Student: What is the starting design, and how does it sit?

Tutor: It is a nanobody against the competence protein CoiA nuclease-like domain-containing protein, possibly just one domain of it. The structures and binding outcomes are all predictions, with no measured affinities behind them.

Student: These are the sequences, numbered sequentially rather than by an antibody scheme.

Target: MLTANTDLGDRIVAKEAVKKGVRYFCPECHSEVILKQGKVLTAHFAHKPPVSCYYGSGESEQHRRAKEEISKALQFWEDTEYVEIEKSFGDVRADIYAVIRNVKVAIEIQKSTLTPEIIVKRTEAYTKKGIYILWIALADERINKYSYIPKWWEKWLHAAYFGRLYYWEHLDYVIPVSFGDVQTYVEETSWGGGYMKTLKRYKRPIQHSPVSIVESFIPAFGKAWSYGSFQIPNRLIFTQRKEIK

Nanobody: QVQLVESGGGSVQAGGSLRLSCAASGKTDSIKVMGWFRQAPGKEREGVAALFTRVGDTYYADSVKGRFTVSLDNAKNTVYLQMNSLKPEDTALYYCAATNYAPISPLSASKYAYWGQGTQVTVSA

Structure prediction before any mutation:
Amino acid sequence: MLTANTDLGDRIVAKEAVKKGVRYFCPECHSEVILKQGKVLTAHFAHKPPVSCYYGSGESEQHRRAKEEISKALQFWEDTEYVEIEKSFGDVRADIYAVIRNVKVAIEIQKSTLTPEIIVKRTEAYTKKGIYILWIALADERINKYSYIPKWWEKWLHAAYFGRLYYWEHLDYVIPVSFGDVQTYVEETSWGGGYMKTLKRYKRPIQHSPVSIVESFIPAFGKAWSYGSFQIPNRLIFTQRKEIK
Amino acid sequence: QVQLVESGGGSVQAGGSLRLSCAASGKTDSIKVMGWFRQAPGKEREGVAALFTRVGDTYYADSVKGRFTVSLDNAKNTVYLQMNSLKPEDTALYYCAATNYAPISPLSASKYAYWGQGTQVTVSA
């Protein structure tokens, strides 16, 4: 986690925290946390072992780096009116909260522990608060292959964001990815000849040019619908602006 | 360029109230955050309160929460600090500050580009 409280109750960012003479505490469980300001890893706070608090649990270095880089970059856009890291709204905590061109935006960076119930509940919670959600995926080698089998949350995000999902690149830039069909040749042996068949489970990840989430994104509303076995709720989303007509 | 002018400082007994004002002039449309800082003799300058001018969100140091209120009059480009239930430890030189970006740590003095001259607040026991 990138933020903690001092013993005076002041909220502090790990990168700006003082190493000596100050104790830091988790804003959720109130246990003392360790400031880590090394040269290799992103500055952060960590719970002392054994860890019983869910907050900050399972956070990868890539997740921390994305959260730090995005939040840092957002500060300096003319269109950005407000930025807060790890903002609580009571029932949800956004990785980053921002106000961009008077739009309230929650930025959620995907973690491996995400479930269909959690993504729907969190999306609905932000929507009820008038907050537009942007779910950001962490890229891995799979999107660089000709084809892959998308994970359930990648399919969910693609459906929820009108046929694109967003992988973090650097700073406030994301790679929009859409899906193309994957075809294979099926040979019919009894009488010769074959045909091309679409492999429904496989997708060709089509990477588009990286775009700024400040410059290229707009508020949108999506109606609830079913997508295969998924439920897509009514939602306020912060999504890439479509090309002009 | 932005210029900031504080007013409203003075002496008051413990438990009293004061209202500080900070009038901004120049390129005020570029200001995203206005903040109040204070410095007591022999101590480092500390953040007291901040206000994000476009969204209205506010921040307070824990030492002043519930006692101090920051507010903005957009028509006058003036930020106020209402200080209630004043304590002797609130005695300091109070500075108004402004910046043209949205800092994550708005009570950090290093985030601010423009500063006023300061106004003295003295709270007697």
């Amino acid at each position: 986690m990138l933020t903690a409280n001092t013993d005076l109750g002041d909220r502090i960012v790990a990168k700006e925290a003082v190493k000596k003479g100050v104790r830091y505490f988790c804003p959720e469980c109130h246990s003392e946390v360790i400031l880590k300001q090394g040269k290799v890893l992103t500055a952060h706070f960590a719970h002392k072992p054994p860890v019983s608090c869910y907050y900050g649990s399972g956070e990868s270095e890539q997740h921390r780096r994305a959260k730090e880089e995005i939040s840092k970059a957002l500060q300096f856009w003319e269109d950005t009116e407000y930025v807060e890291i790890e903002k609580s709204f009571g029932d949800v905590r956004a990785d980053i909260y921002a106000v961009i061109r008077n739009v309230k935006v929650a930025i959620e960076i995907q973690k491996s522990t995400l479930t269909p119930e959690i993504i729907v509940k969190r999306t609905e919670a932000y929507t009820k608060k008038g907050i537009y959600i942007l779910w950001i995926a962490l890229a891995d080698e799979r999107i660089n292959k000709y084809s892959y089998i998308p994970k359930w949350w990648e399919k969910w995000l693609h459906a929820a964001y009108f046929g694109r999902l967003y992988y973090w690149e650097h700073l406030d830039y994301v790679i929009p990815v859409s899906f193309g069909d994957v075809q294979t040749y099926v040979e019919e042996t009894s009488w010769g000849g074959g045909y091309m068949k679409t492999l429904k489970r496989y997708k060709r990840p089509i990477q588009h040019s990286p775009v700024s989430i400040v410059e290229s994104f707009i508020p949108a509303f999506g109606k609830a619908w079913s997508y295969g076995s998924f439920q897509i709720p009514n939602r306020l989303i912060f999504t890439q602006r479509k090309e002009i007509k | 360029q932005v210029q900031l002018v504080e007013s409203g400082g003075g002496s008051v007994q413990a438990g009293g109230s004061l209202r500080l004002s900070c009038a901004a002039s120049g390129k005020t449309d570029s200001i995203k955050v206005m903040g109040w800082f204070r410095q007591a003799p022999g101590k480092e300058r500390e953040g007291v309160a901040a206000l994000f001018t476009r969204v209205g969100d506010t921040y307070y140091a824990d030492s002043v929460k519930g006692r101090f209120t920051v507010s903005l009059d957009n028509a006058k480009n003036t930020v106020y600090l209402q200080m209630n239930s004043l304590k002797p430890e609130d005695t300091a030189l109070y500075y108004c500050a402004a910046t043209n970006y949205a800092p994550i740590s708005p009570l950090s003095a290093s985030k601010y580009a423009y500063w006023g001259q300061g106004t003295q607040v003295t709270v007697s026991a």

Tutor: In CDR1, Lys32 hydrogen-bonds to the backbone of the target's loop at Trp77, Glu78 and Thr80. CDR2 gathers around Tyr82 on a target strand. CDR3 lies against the target's helix at Gln75 and reaches its Glu16.

Student: What happens with histidine in place of Pro103 and arginine in place of Ser105, both in CDR3?

Tutor: Predicted affinity falls sharply, and no reliable pose emerges. Pro103 grazed the target's Gln75 and Val83, while Ser105 hydrogen-bonded to its Glu16. The bulkier pair may disturb the loop, but neither can be blamed separately.

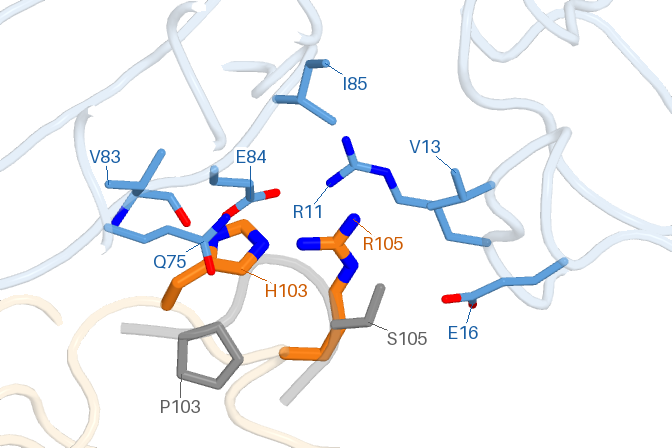
His103 and Arg105 near target Glu16, Gln75 and Val83, with old side chains gray, new ones orange and target residues blue. Throughout, dashed lines are the polar contacts of just the one model drawn; some don't hold up in repeat predictions, and the text doesn't count them.

Student: And glycine in place of Arg54 in CDR2, with leucine in place of Ile104 and phenylalanine in place of Ser105?

Tutor: This candidate is predicted to destabilize the complex greatly, leaving its placement uncertain. It removes Arg54's salt bridge to target Glu81 and Ser105's hydrogen bond, and reshapes a side chain lying against target Ser71, Gln75, Val83 and Ile85. The start remains the working design.

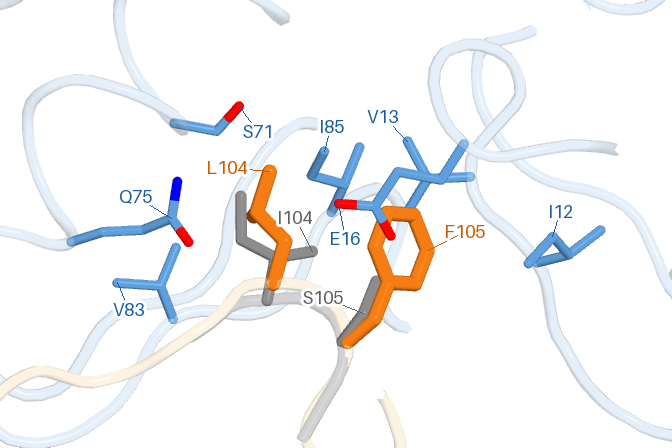
Leu104 and Phe105 overlaid on the earlier pose, near target Val13, Gln75 and Ile85.

Student: What about isoleucine in place of Asp57, phenylalanine in place of Ser105 and threonine in place of Ser108?

Tutor: Predicted affinity rises, and this becomes the working design. In CDR2, Ile57 rests on target Tyr82 as aspartate did, but a hydrocarbon plausibly suits that ring better. Phe105 trades the Glu16 hydrogen bond for nonpolar contact with target Val13, and Thr108 brushes Glu16. The gain belongs to the trio, and comes despite framework Asp62 losing a hydrogen bond to target Asp10.

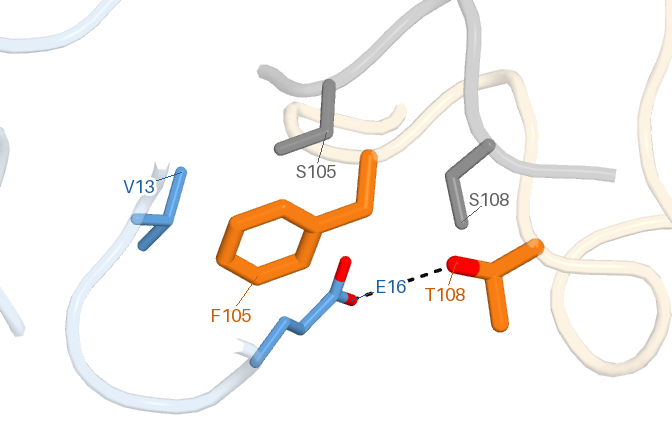
Phe105 and Thr108 with target Val13 and Glu16.

Student: Does leucine in place of Phe52 matter?

Tutor: Yes, predicted affinity drops steeply, with no dependable pose. This CDR2 ring lay against target Tyr82. Leucine is also hydrophobic, so the site probably needs the ring's size or flat shape.

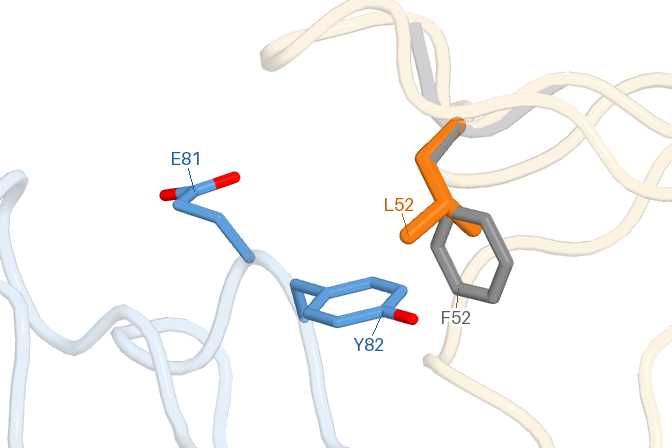
Leu52 overlaid on the earlier pose, beside target Glu81 and Tyr82.

Student: How about arginine in place of Asp29 and leucine in place of Ile104?

Tutor: The pair is predicted to stabilize the complex, and both are kept. Leu104 retains the backbone hydrogen bond to target Gln75 and most of the packing, exchanging target Ile85 for Lys72 and Glu84. Its shape may fit better between helix and strand. Position 29, in CDR1, makes no lasting contact either way, though its charge reversal could help near an acidic surface.

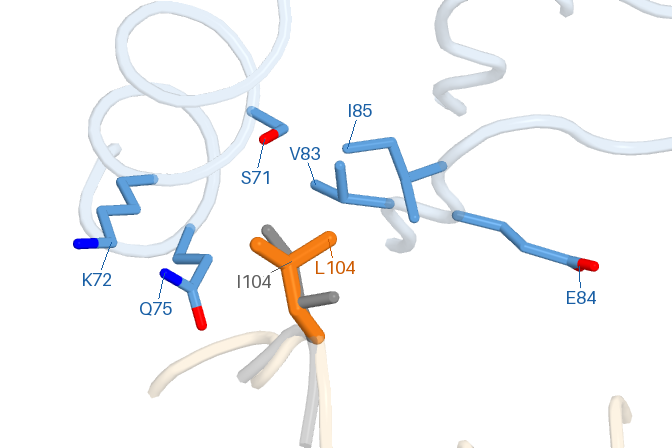
Leu104 among target Ser71, Lys72, Gln75, Val83, Glu84 and Ile85.

Student: What of histidine in place of Lys32 and methionine in place of Pro103?

Tutor: Predicted affinity falls a long way. Lysine bonded to the target backbone at Trp77, Glu78 and Thr80, whereas the shorter, usually neutral histidine reaches only Glu78. Met103 makes only glancing contact, like proline, and the binder's Tyr101 and Ala102 lose their hold on target Gln75. The weakened loop anchor is a plausible cause.

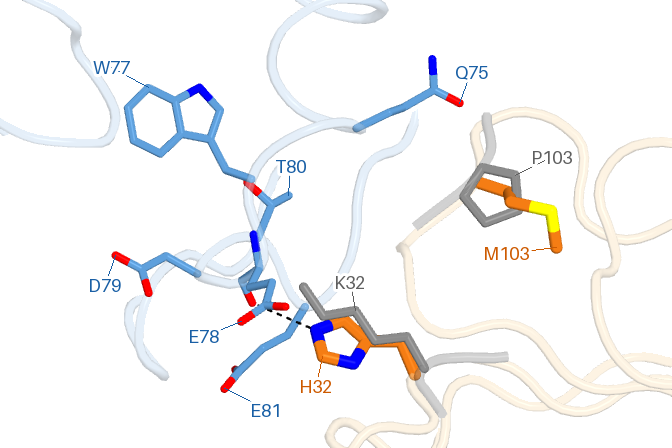
His32 and Met103 with target Gln75, Trp77, Glu78 and Thr80.

Student: And histidine in place of Arg54, with leucine in place of Val55?

Tutor: Together they are predicted to destabilize the complex severely, and no convincing pose remains. Arg54 leaned on target Glu81, and Val55 on target Tyr82 and Val99. Leucine may be too long there, but histidine could also be responsible.

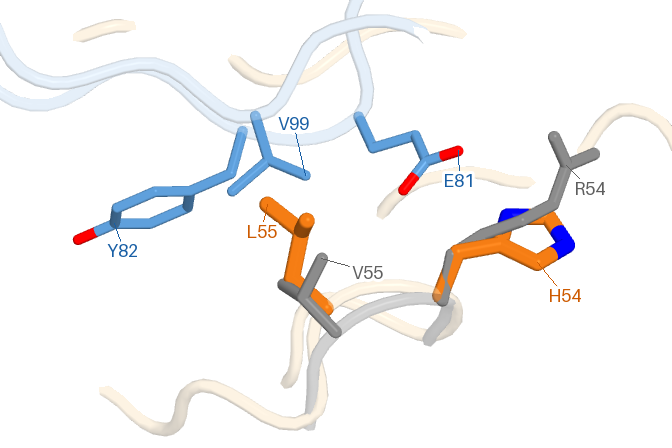
His54 and Leu55 overlaid on the earlier pose, near target Glu81, Tyr82 and Val99.

Student: What does isoleucine in place of Pro103 do?

Tutor: Predicted affinity rises, so it joins the working design. Isoleucine still only skims target Gln75 and Val83, so the benefit may come through loop shape. The binder's Ala102 gains packing on target Thr80 and Glu81, while it and Tyr101 lose contacts with Gln75. Similar shifts accompanied His32 with Met103, so they probably don't explain that pair's fall.

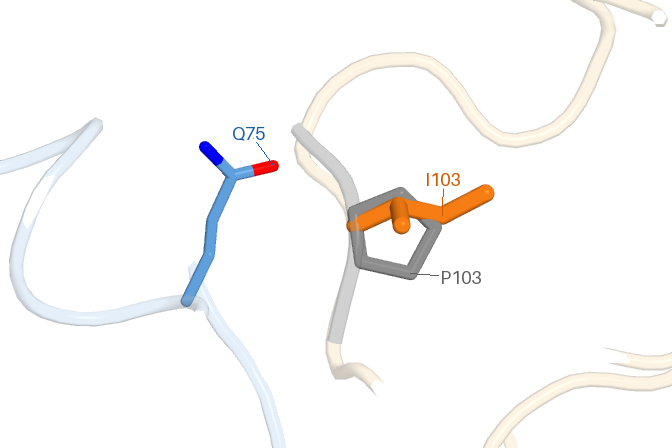
Ile103 beside target Gln75.

Student: What about glycine in place of Arg54 and arginine in place of Ala109?

Tutor: Predicted affinity is about the same, and neither is kept. Gly54 gives up the contact with target Glu81, position 109 in CDR3 stays clear of the target, and Lys32 loses its bond to target Trp77. Arg54 therefore looks dispensable here. All the mutations of the earlier Gly54, Leu104 and Phe105 candidate are tolerated in other company, so context evidently matters.

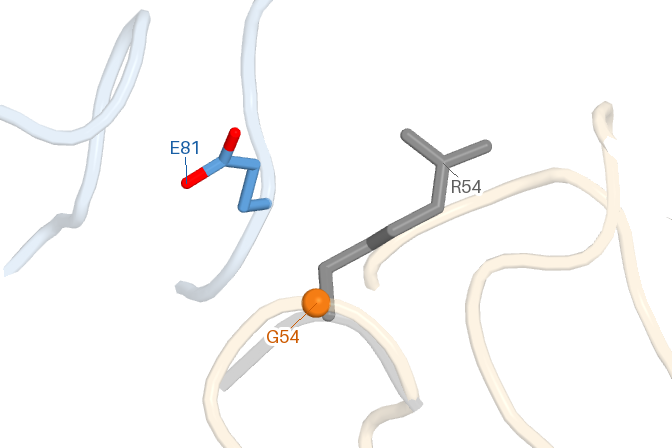
Gly54 beside target Glu81.

Student: And serine in place of Tyr101, with tyrosine in place of Phe105?

Tutor: Here predicted affinity falls. Tyr101 lay against target Phe76, whereas little serine only brushes Gln75. Tyr105 keeps the contact with target Val13, and Arg54 gains a salt bridge to target Glu78. Losing the aromatic pairing seems the likelier cause, though the added hydroxyl at 105 may contribute.

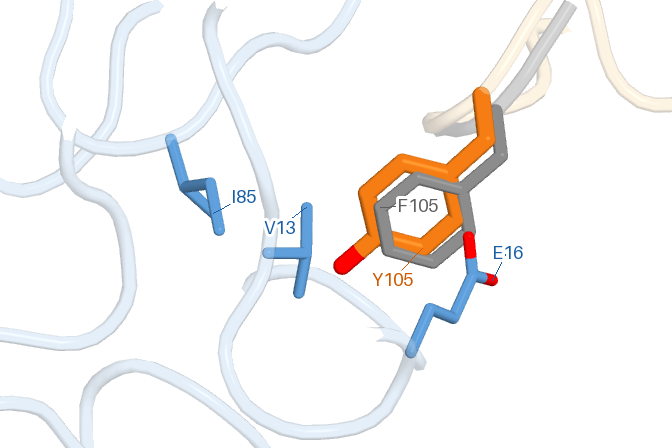
Tyr105 with target Val13, Glu16 and Ile85.

Student: How does arginine in place of Lys32 fare, with leucine in place of Phe105?

Tutor: The pair is predicted to destabilize the complex heavily, with no trustworthy pose. Arginine preserves the charge, but its broad, flat tip may not fit the target loop as lysine's compact one does. Leucine also removes the ring resting on target Val13, so either could be the cause.

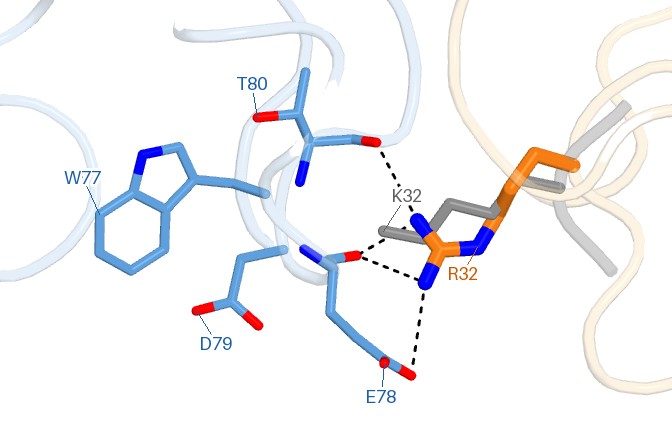
Arg32 by target Trp77, Glu78, Asp79 and Thr80.

Student: What about serine in place of Arg54 and valine in place of Ile103?

Tutor: Predicted affinity holds roughly steady, and the working design stays. Ser54 still meets target Glu81, and Val103 touches target Gln75 and Val83 as lightly as isoleucine did. Lys32 again loses its Trp77 bond. Both positions seem to accept something smaller.

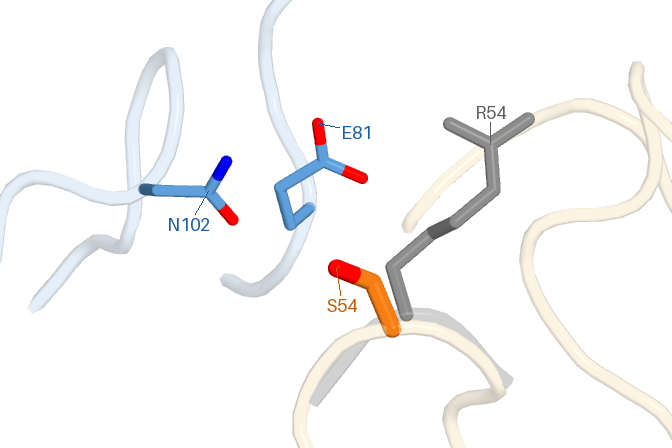
Ser54 with target Glu81 and Asn102.

Student: And threonine in place of Ile103, with glutamate in place of Lys111?

Tutor: This is predicted to stabilize the complex, and both carry forward. In CDR3, Lys111 had already lost its starting salt bridge to target Glu16, and Glu111 merely grazes target Gln75. Thr103 remains peripheral. Elsewhere, Tyr101 and Ala102 regain their Gln75 contacts, and Arg54 pairs with target Glu78. The benefit looks indirect and cannot be assigned to either mutation.

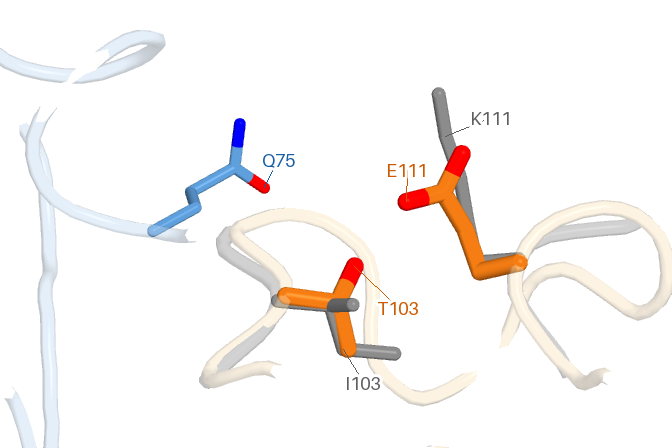
Thr103 and Glu111 near target Gln75.

Student: What happens with serine in place of Thr103 and isoleucine in place of Phe105?

Tutor: Predicted affinity falls markedly. Ser103 touches as lightly as threonine, while Ile105 keeps target Val13 but swaps Glu16 for Ile85. The binder's Ser110 gains a hydrogen bond to Glu16, yet Leu104 loses its backbone bond to target Gln75. Losing the branch at 103 or the ring at 105 may unsettle CDR3.

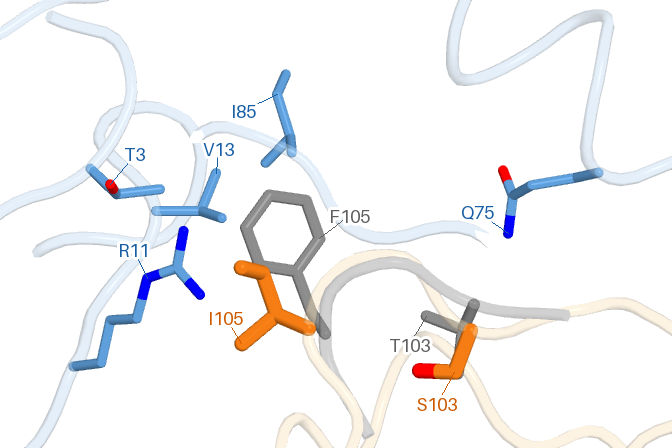
Ser103 and Ile105, with the old binder overlaid on the new pose, near target Val13, Gln75 and Ile85.

Student: Which design is best overall?

Tutor: The one carrying Arg29, Ile57, Thr103, Leu104, Phe105, Thr108 and Glu111. Its predicted affinity is far above the start's, and its interface is modelled with confidence.

Its sequence is: QVQLVESGGGSVQAGGSLRLSCAASGKTRSIKVMGWFRQAPGKEREGVAALFTRVGITYYADSVKGRFTVSLDNAKNTVYLQMNSLKPEDTALYYCAATNYATLFPLTASEYAYWGQGTQVTVSA

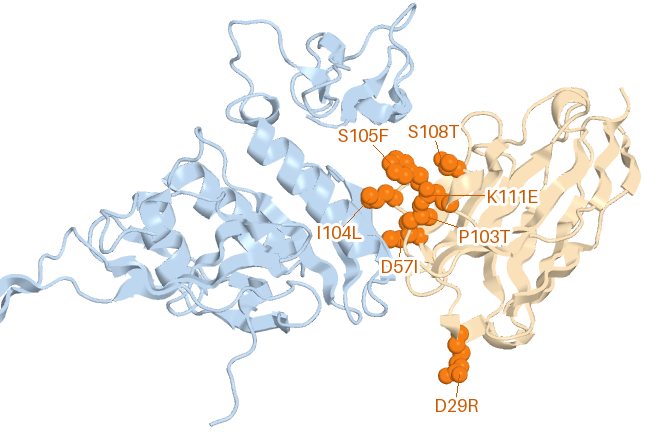
The whole final complex, with the target pale blue, the binder pale orange and side chains that differ from the start as orange spheres.

Student: So what does this target want from a binder?

Tutor: The predictions favor a hydrophobic cluster around target Tyr82, built from Phe52, Val55, Ile57 and Tyr59, the last also hydrogen-bonding to target Tyr82 and Glu84. They favor lysine at 32 for the target loop's backbone. In CDR3, they favor aromatic rings at 101 and 105, against target Phe76 and Val13, and leucine at 104 between helix and strand. Position 103 does best with isoleucine, valine or threonine, all branched near the backbone, while 54 can accept small residues.

The clearest thing to avoid is leucine at 52. Replacing Lys32, enlarging Val55 or removing the rings at 101 and 105 also looks risky, though those mutations always come paired with others.